The target is a nonstructural protein from Microvirus.

Target sequence: MILGIYSIRDKKTGYLTPTVDQNDAAAKRNFEHAMMQESNLLFSHPEDYALYRIGDFNSDTGFIVPRDPELIIDGFGYGRGDE

Starting antibody Fv, numbered sequentially along each chain: VH: QVQLVQSGAEVKKPGSSVKVSCKASGGSIRNYIIGWVRQAPGQGLEWVGSVFVLRGSANYARKFQGRVTITADKSSNIAYMELTSLRFEDTAVYYCARYDLSPPPGGKGFSGYYMDVWGQGTTVTVSS VL: QSALTQPPSASGSPGQSVTISCTGTYNDVEDYEYVSWYQQHAGKVPKLMIFEDSKRASGVPDRFSGSKSGNTASLTVSGLQAEDEADYYCSSPGGLVFSMVFGGGTKLTVL

The two are predicted to dock like this:
Amino acid sequence: MILGIYSIRDKKTGYLTPTVDQNDAAAKRNFEHAMMQESNLLFSHPEDYALYRIGDFNSDTGFIVPRDPELIIDGFGYGRGDE
Amino acid sequence: QVQLVQSGAEVKKPGSSVKVSCKASGGSIRNYIIGWVRQAPGQGLEWVGSVFVLRGSANYARKFQGRVTITADKSSNIAYMELTSLRFEDTAVYYCARYDLSPPPGGKGFSGYYMDVWGQGTTVTVSS
Amino acid sequence: QSALTQPPSASGSPGQSVTISCTGTYNDVEDYEYVSWYQQHAGKVPKLMIFEDSKRASGVPDRFSGSKSGNTASLTVSGLQAEDEADYYCSSPGGLVFSMVFGGGTKLTVL
């Protein structure tokens, strides 16, 4: 089974410790859930964070295949650079 | 149980602004997302934006960026949508809706969100 | 950001089944992206019918069913009744946190 390897990018410091999730939709929901938790940094500074897919994990073989980072979802302030 | 009641119809001139309110009763919206959807005459539903009430964080559809502000007052249980620099094509019914949240299946995040409670709509007419 | 494509119209006779499709352009409706469906009678507010691809909202008859395969979601109305005549919209999460995209809508006519 191919799982996604995801990292939250802190726009001020870089990519955070990666995690594995079933797919992009599940990772998006987990990211959005974290933004609703008052104790989470994503809650207090949602504009600083975005979710990226950075690789694949094959759970049958244990292999990791890196990807160029792909933006899955930005925090808040989409289009801040659109002006 | 929860009901969303919106402010009354508005008739506005081009270039002016409108602010629509969406008051909840029968439950708090504090921990919810309130979305705004509009429908021009004879047209489909169009997402305008949303606000996470507790944090006050908002996102907007690209076409409204710079003209719309969506806010909420969690203590009064009211969400607001303000649209500025009104154009004739902004004539529409504007709905607020609450996103419903389900418990995470198997402990993973939300199982989903969707608009289960809708306000009655506010007709905004832009005419000279 | 992607669009959801629905046929502009669909029709059927009482007692028949009608299926309305909803297709994403960049696999936005891929197996794991949840789709919801809304019914809107003329002059009325939209009503949630289906969420999480296939779950019926409270009070929705079981003749309404949702499914998804690949990048296409489907709403099936079986045992078609006159009161099912309405506009139907699909929706899924967009590219912004807590954003949504709606399909263009399908006008269902009961013949």

Every structure here is computed, as is every verdict on binding; nothing is measured.

Problem: In the first round, light-chain Y32 rests against target N23, and light-chain G95 grazes target I73. Are Y32H and G95E predicted to weaken or strengthen binding?

Solution: Strengthen, and the pair becomes the current lead. Both positions keep their contacts, while heavy-chain N59 loses a hydrogen bond to the target G77 backbone. Histidine may suit the polar N23, but the contacts do not explain the gain.

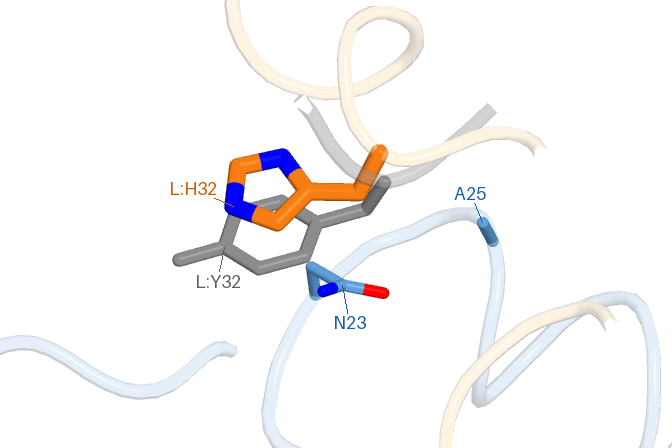
Light-chain Y32H near target N23 and A25, with the old side chain gray, the new one orange and target residues blue. These views use one predicted model apiece and draw its polar contacts as dashes; the discussion ignores those that don't recur across predictions.

Problem: Heavy-chain I33 packs against target M36, and heavy-chain F110 against target A25. Good or bad for predicted binding: I33T with F110Y?

Solution: Very bad. The variant has no reliable pose, so its contacts are unknown. Both mutations add a hydroxyl to a nonpolar contact, which may be costly to bury.

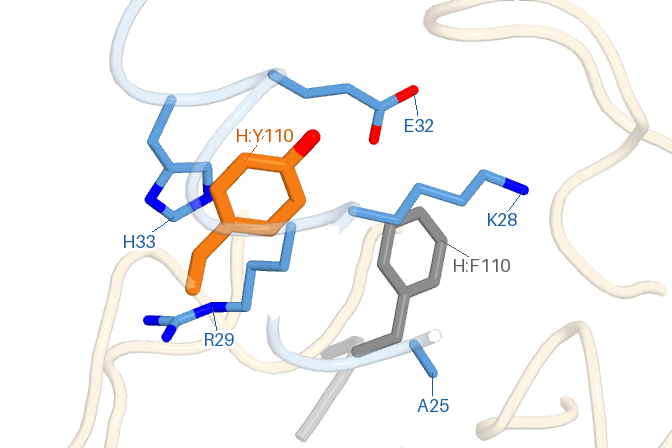
Heavy-chain F110Y, laid onto the earlier design's pose, with target A25, K28, R29, E32 and H33.

Problem: Heavy-chain G56 brushes target R80, G81 and D82, and heavy-chain N59 lies against target Y78. Light-chain G94 and F98 make backbone hydrogen bonds to target K28 and E32 respectively, and F98 also contacts E32, M36 and Y78. Would heavy-chain G56Y and N59F with light-chain G94H and F98Y make the binder better?

Solution: Probably not; it looks far worse, and cannot be placed with confidence. Rings in place of two glycines could crowd the interface or distort the loops, though no single mutation can be blamed.

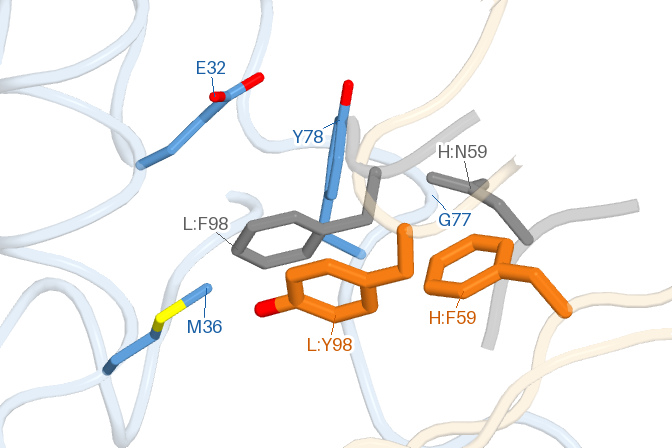
Light-chain F98Y and heavy-chain N59F with target E32, M36, G77 and Y78.

Problem: Heavy-chain G112 just reaches target R29, while light-chain V97 nestles against target M35, I73 and Y78. Should we expect G112Y with V97M to boost binding?

Solution: No, expect a steep decline. No trustworthy pose emerges. Methionine may be too long for the hydrophobic patch that compact valine fills, or the heavy-chain loop may need its glycine.

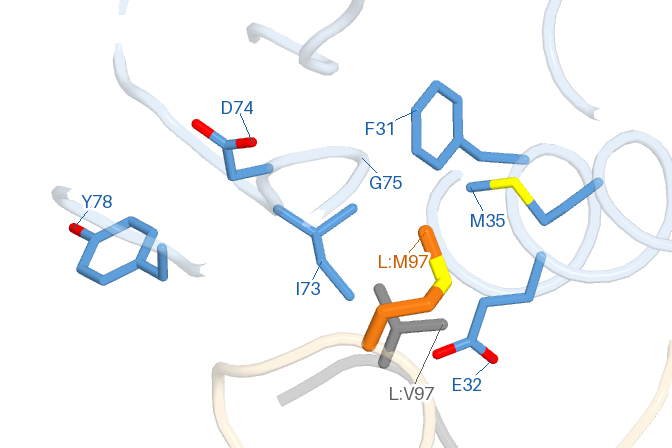
Light-chain V97M with target residues including M35, I73 and Y78.

Problem: Heavy-chain L54 leans on target E38 and F43; light-chain N27 has no consistent target contact. What do L54F and N27L do to the modelled strength of the complex?

Solution: They weaken it and leave the pose uncertain. Only L54 was touching the target, so one plausible reading is that a flat, rigid ring fits there less well than leucine.

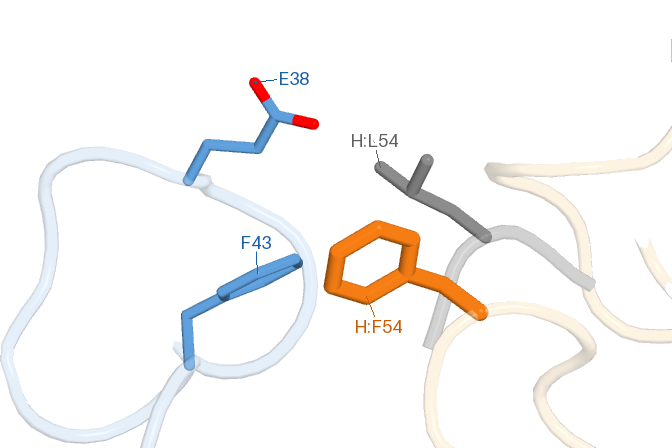
Heavy-chain L54F beside target E38 and F43.

Problem: Heavy-chain L54 still sits against target E38 and F43, and heavy-chain G109 skims target A26 and R29. Might the L54H and G109R variant be expected to bind more poorly?

Solution: Yes, poorer binding is expected, with no dependable pose. A second ring at position 54 fits the idea that leucine's shape matters, but the new arginine could also be repelled by target R29.

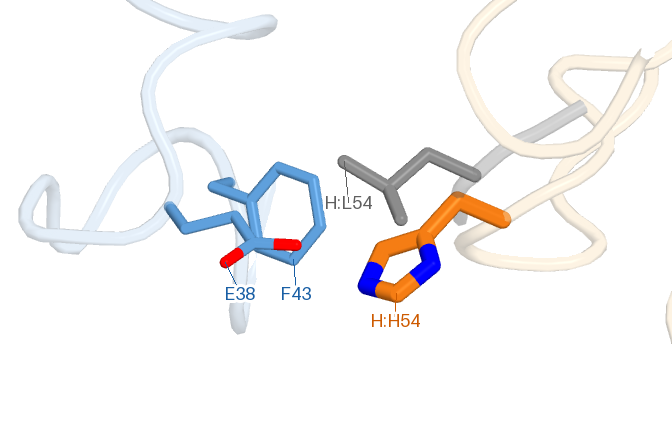
Heavy-chain L54H beside target E38 and F43.

Problem: Heavy-chain F52 contacts target M36, F43 and Y78, with a backbone hydrogen bond to Y78. Heavy-chain G56 lightly meets target R80 through D82, and light-chain V97 contacts target M35, I73 and Y78. Do F52R, G56L and V97L weaken or strengthen predicted binding?

Solution: Weaken. The complex cannot be modelled reliably. Arginine brings a charge to a hydrophobic surface, and both leucines add bulk; any of these might be responsible.

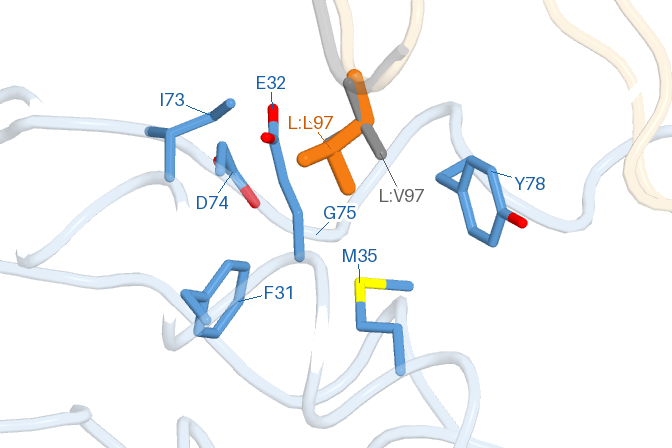
Light-chain V97L with target residues including M35, I73 and Y78.

Problem: Heavy-chain F110 rests on target A25, and light-chain V97 on target M35, I73 and Y78. Good or bad for computed binding: F110E with V97S?

Solution: Bad, by a wide margin, and the pose is unresolved. Two hydrophobic side chains turn polar, probably giving up the benefit of burying nonpolar surface.

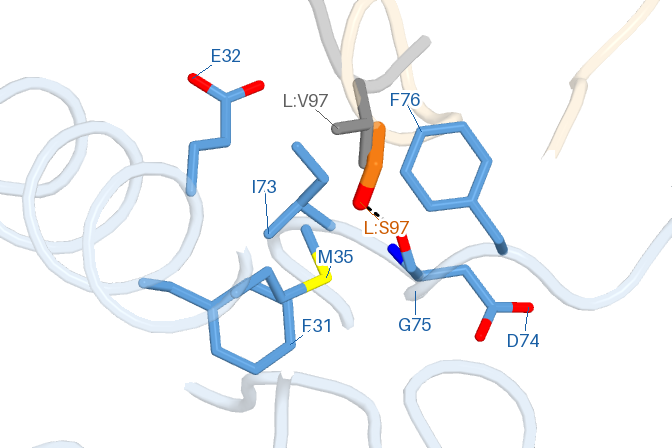
Light-chain V97S with target residues including M35, I73 and F76.

Problem: Heavy-chain S111 grazes target R29, and light-chain D31 makes no lasting contact. Would S111T with D31N make the binder better?

Solution: Probably, yes, and both mutations enter the current lead. T111 still only grazes R29, while N31 now brushes target N23, D24 and A25. Removing a negative charge near D24 may ease repulsion, although neither mutation is tested alone.

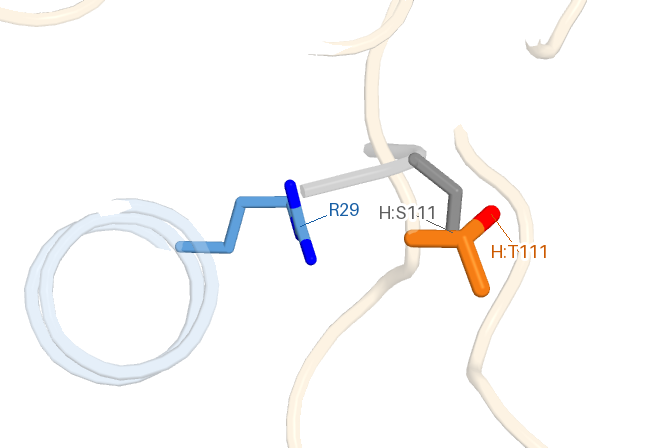
Heavy-chain S111T near target R29.

Problem: In the current lead, heavy-chain F110 lies across target R29, E32 and H33, while light-chain V97 contacts target M35, I73 and Y78. Should we expect F110Y with V97A to boost binding?

Solution: No, expect a decline. Y110 keeps its contacts and adds a hydrogen bond to E32. A97 retains M35 and I73, trades Y78 for G75, and bonds backbone to backbone with target D74. Heavy-chain S57 and N59 switch from target Y78 to F76, and heavy-chain I33 loses target M36. The new hydrogen bonds apparently cannot repay the altered packing, and valine may simply be the right size here.

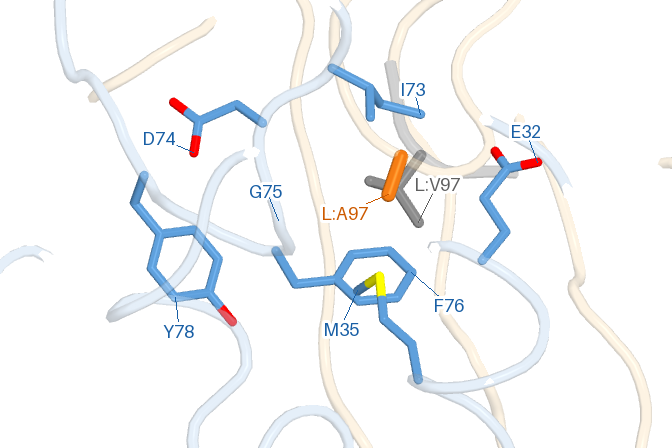
Light-chain V97A with target residues including M35, I73, D74 and G75.

Problem: On the heavy chain, Y32 has no stable contact, N59 meets target Y78, L101 packs against target M36, and T111 grazes target R29. What do Y32E, N59F, L101F and T111S do to the predicted strength of the complex?

Solution: They strengthen it, and all are kept, restoring the original S111. F59 settles on target M35 and G77, F101 holds M36, and heavy-chain F110 now reaches M36 too. Heavy-chain E32 stays clear of the target, and S111 still grazes R29. Heavy-chain S57 and light-chain V97 lose Y78, and light-chain G94 loses its bond to target K28. Aromatic rings pack well against methionine, which may outweigh those losses. Evidently N59F can be accommodated, despite its company in the third round.

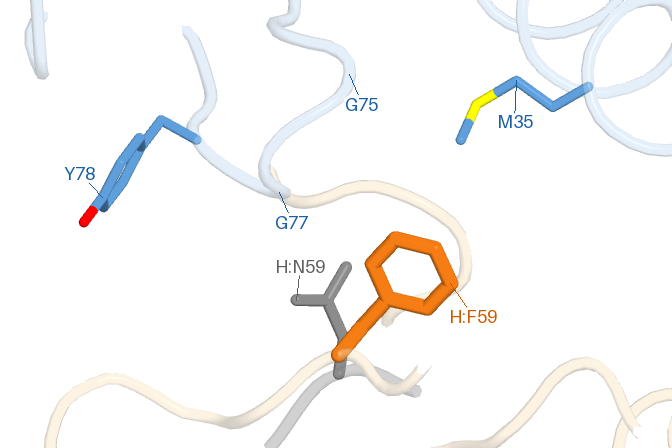
Heavy-chain N59F with target M35, G75, G77 and Y78.

Problem: Light-chain D28 has no regular target contact. Light-chain F98 presses on target E32 and M36 and hydrogen-bonds to E32 through its backbone. Might the D28N and F98M variant be expected to bind more poorly?

Solution: Yes, much poorer binding is expected. Yet M98 keeps the same contacts, N28 makes none, and light-chain G94 regains its bond to target K28. The contacts do not account for the drop. Perhaps this site needs the exact shape of phenylalanine, as the earlier F98Y variant also fared badly.

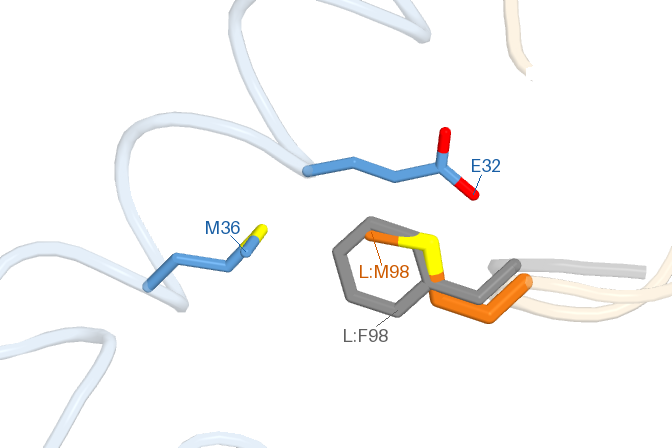
Light-chain F98M against target E32 and M36.

Problem: Heavy-chain N31 brushes target M36, while heavy-chain K108 and light-chain Y34 have no steady partner. Are N31K, K108G and Y34P predicted to weaken or strengthen binding?

Solution: Strengthen, so all three join the current lead. G108 makes a backbone hydrogen bond to target H33, K31 still brushes M36, and P34 just reaches target R29. Elsewhere, heavy-chain R55 gains packing against target P46 and a salt bridge with E47, and light-chain H32 hydrogen-bonds to target N23. Glycine may let its loop approach H33, but the credit cannot be divided.

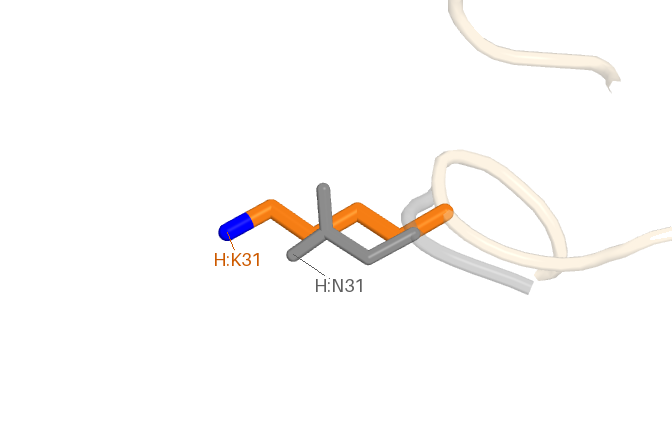
Heavy-chain N31K, with no target residue close enough to be drawn.

Problem: Heavy-chain G107 skims target H33, and light-chain P93 packs against target R29. Good or bad for modelled binding: G107R with P93G?

Solution: Bad. R107 still only skims H33, and G93 loses R29, although heavy-chain G106 gains a backbone hydrogen bond to H33. Replacing proline removes a packing surface and probably loosens the loop, while the arginine seems to offer little in return.

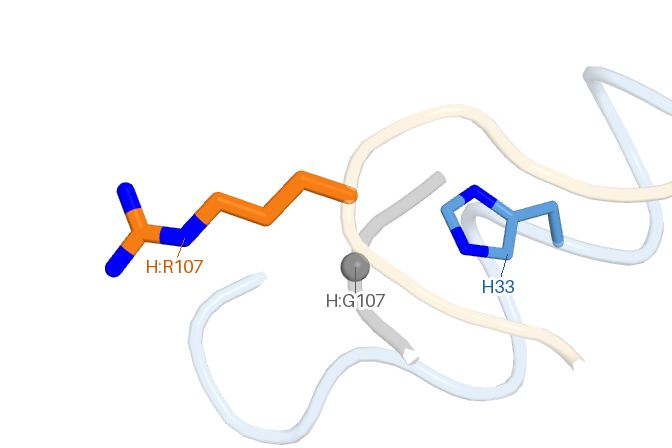
Heavy-chain G107R near target H33.

Problem: On the heavy chain, F52 contacts target M36 and F43, F59 covers target M35, F76 and G77, and F101 meets M36. Light-chain E95 grazes target I72 and I73. Would F52L, F59W, F101I and E95T make the binder better?

Solution: Probably not; it looks about unchanged, so the current lead stands. L52, I101 and T95 keep their predecessors' contacts. W59 loses F76 but hydrogen-bonds to the target G75 backbone, and heavy-chain R55 exchanges target P46 and the E47 salt bridge for packing against S44. These heavy-chain sites seem to accept other hydrophobic shapes, though gains and losses could be cancelling.

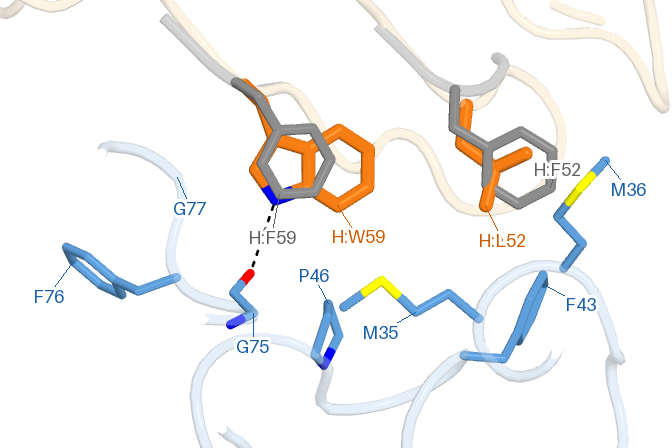
Heavy-chain F59W and F52L with target residues including M35, M36, F43 and G75.

Problem: Light-chain E30 has no persistent contact, and light-chain L96 lightly touches target E32 and I73. Should we expect E30G with L96I to boost binding?

Solution: Yes, a boost is likely, and both are kept. G30 makes no contact, I96 touches the same residues as lightly as before, and light-chain H32 loses its hydrogen bond to target N23. The contacts leave the gain unexplained; a change in loop shape is one possibility.

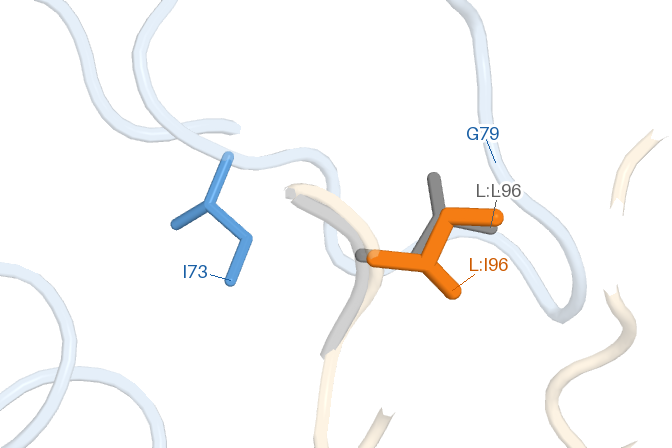
Light-chain L96I near target I73 and G79.

This design is the best overall, with a confidently modelled interface and far better predicted binding than the start. It carries heavy-chain N31K, Y32E, N59F, L101F and K108G, and light-chain E30G, D31N, Y32H, Y34P, G95E and L96I.

Final sequence: VH: QVQLVQSGAEVKKPGSSVKVSCKASGGSIRKEIIGWVRQAPGQGLEWVGSVFVLRGSAFYARKFQGRVTITADKSSNIAYMELTSLRFEDTAVYYCARYDFSPPPGGGGFSGYYMDVWGQGTTVTVSS VL: QSALTQPPSASGSPGQSVTISCTGTYNDVGNHEPVSWYQQHAGKVPKLMIFEDSKRASGVPDRFSGSKSGNTASLTVSGLQAEDEADYYCSSPGEIVFSMVFGGGTKLTVL

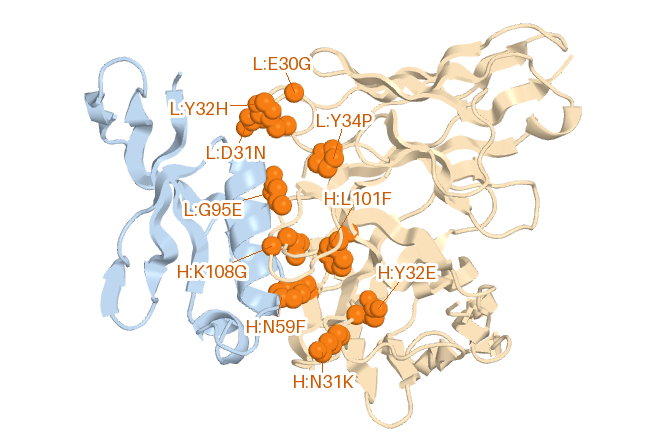
The whole final complex, with the target pale blue, the binder pale orange and side chains that differ from the start as orange spheres.

The predictions favor hydrophobic cover for the target's helical M35 and M36. Heavy-chain I33, F52, F101 and F110 and light-chain F98 surround M36, while heavy-chain F59 and light-chain V97 cover M35 and reach F76 and I73 respectively. Heavy-chain F52 and L54 pack against target F43. Other hydrophobic residues appear tolerable at heavy-chain 52, 59 and 101, but every variant replacing heavy-chain L54 or F110, or light-chain V97 or F98, scores worse, always alongside other mutations.

Around this core, the models favor complementary charges and backbone hydrogen bonds. Heavy-chain R55 pairs with target E47, and light-chain E33 with target K28 and R29. The backbones of heavy-chain G108 and light-chain F98 bond to target H33 and E32 respectively, and light-chain P93 packs against R29. The predictions argue against polar or charged residues on the hydrophobic patches, bulky replacements for heavy-chain G56, G107, G109 and G112, and giving up close packing to gain a hydrogen bond.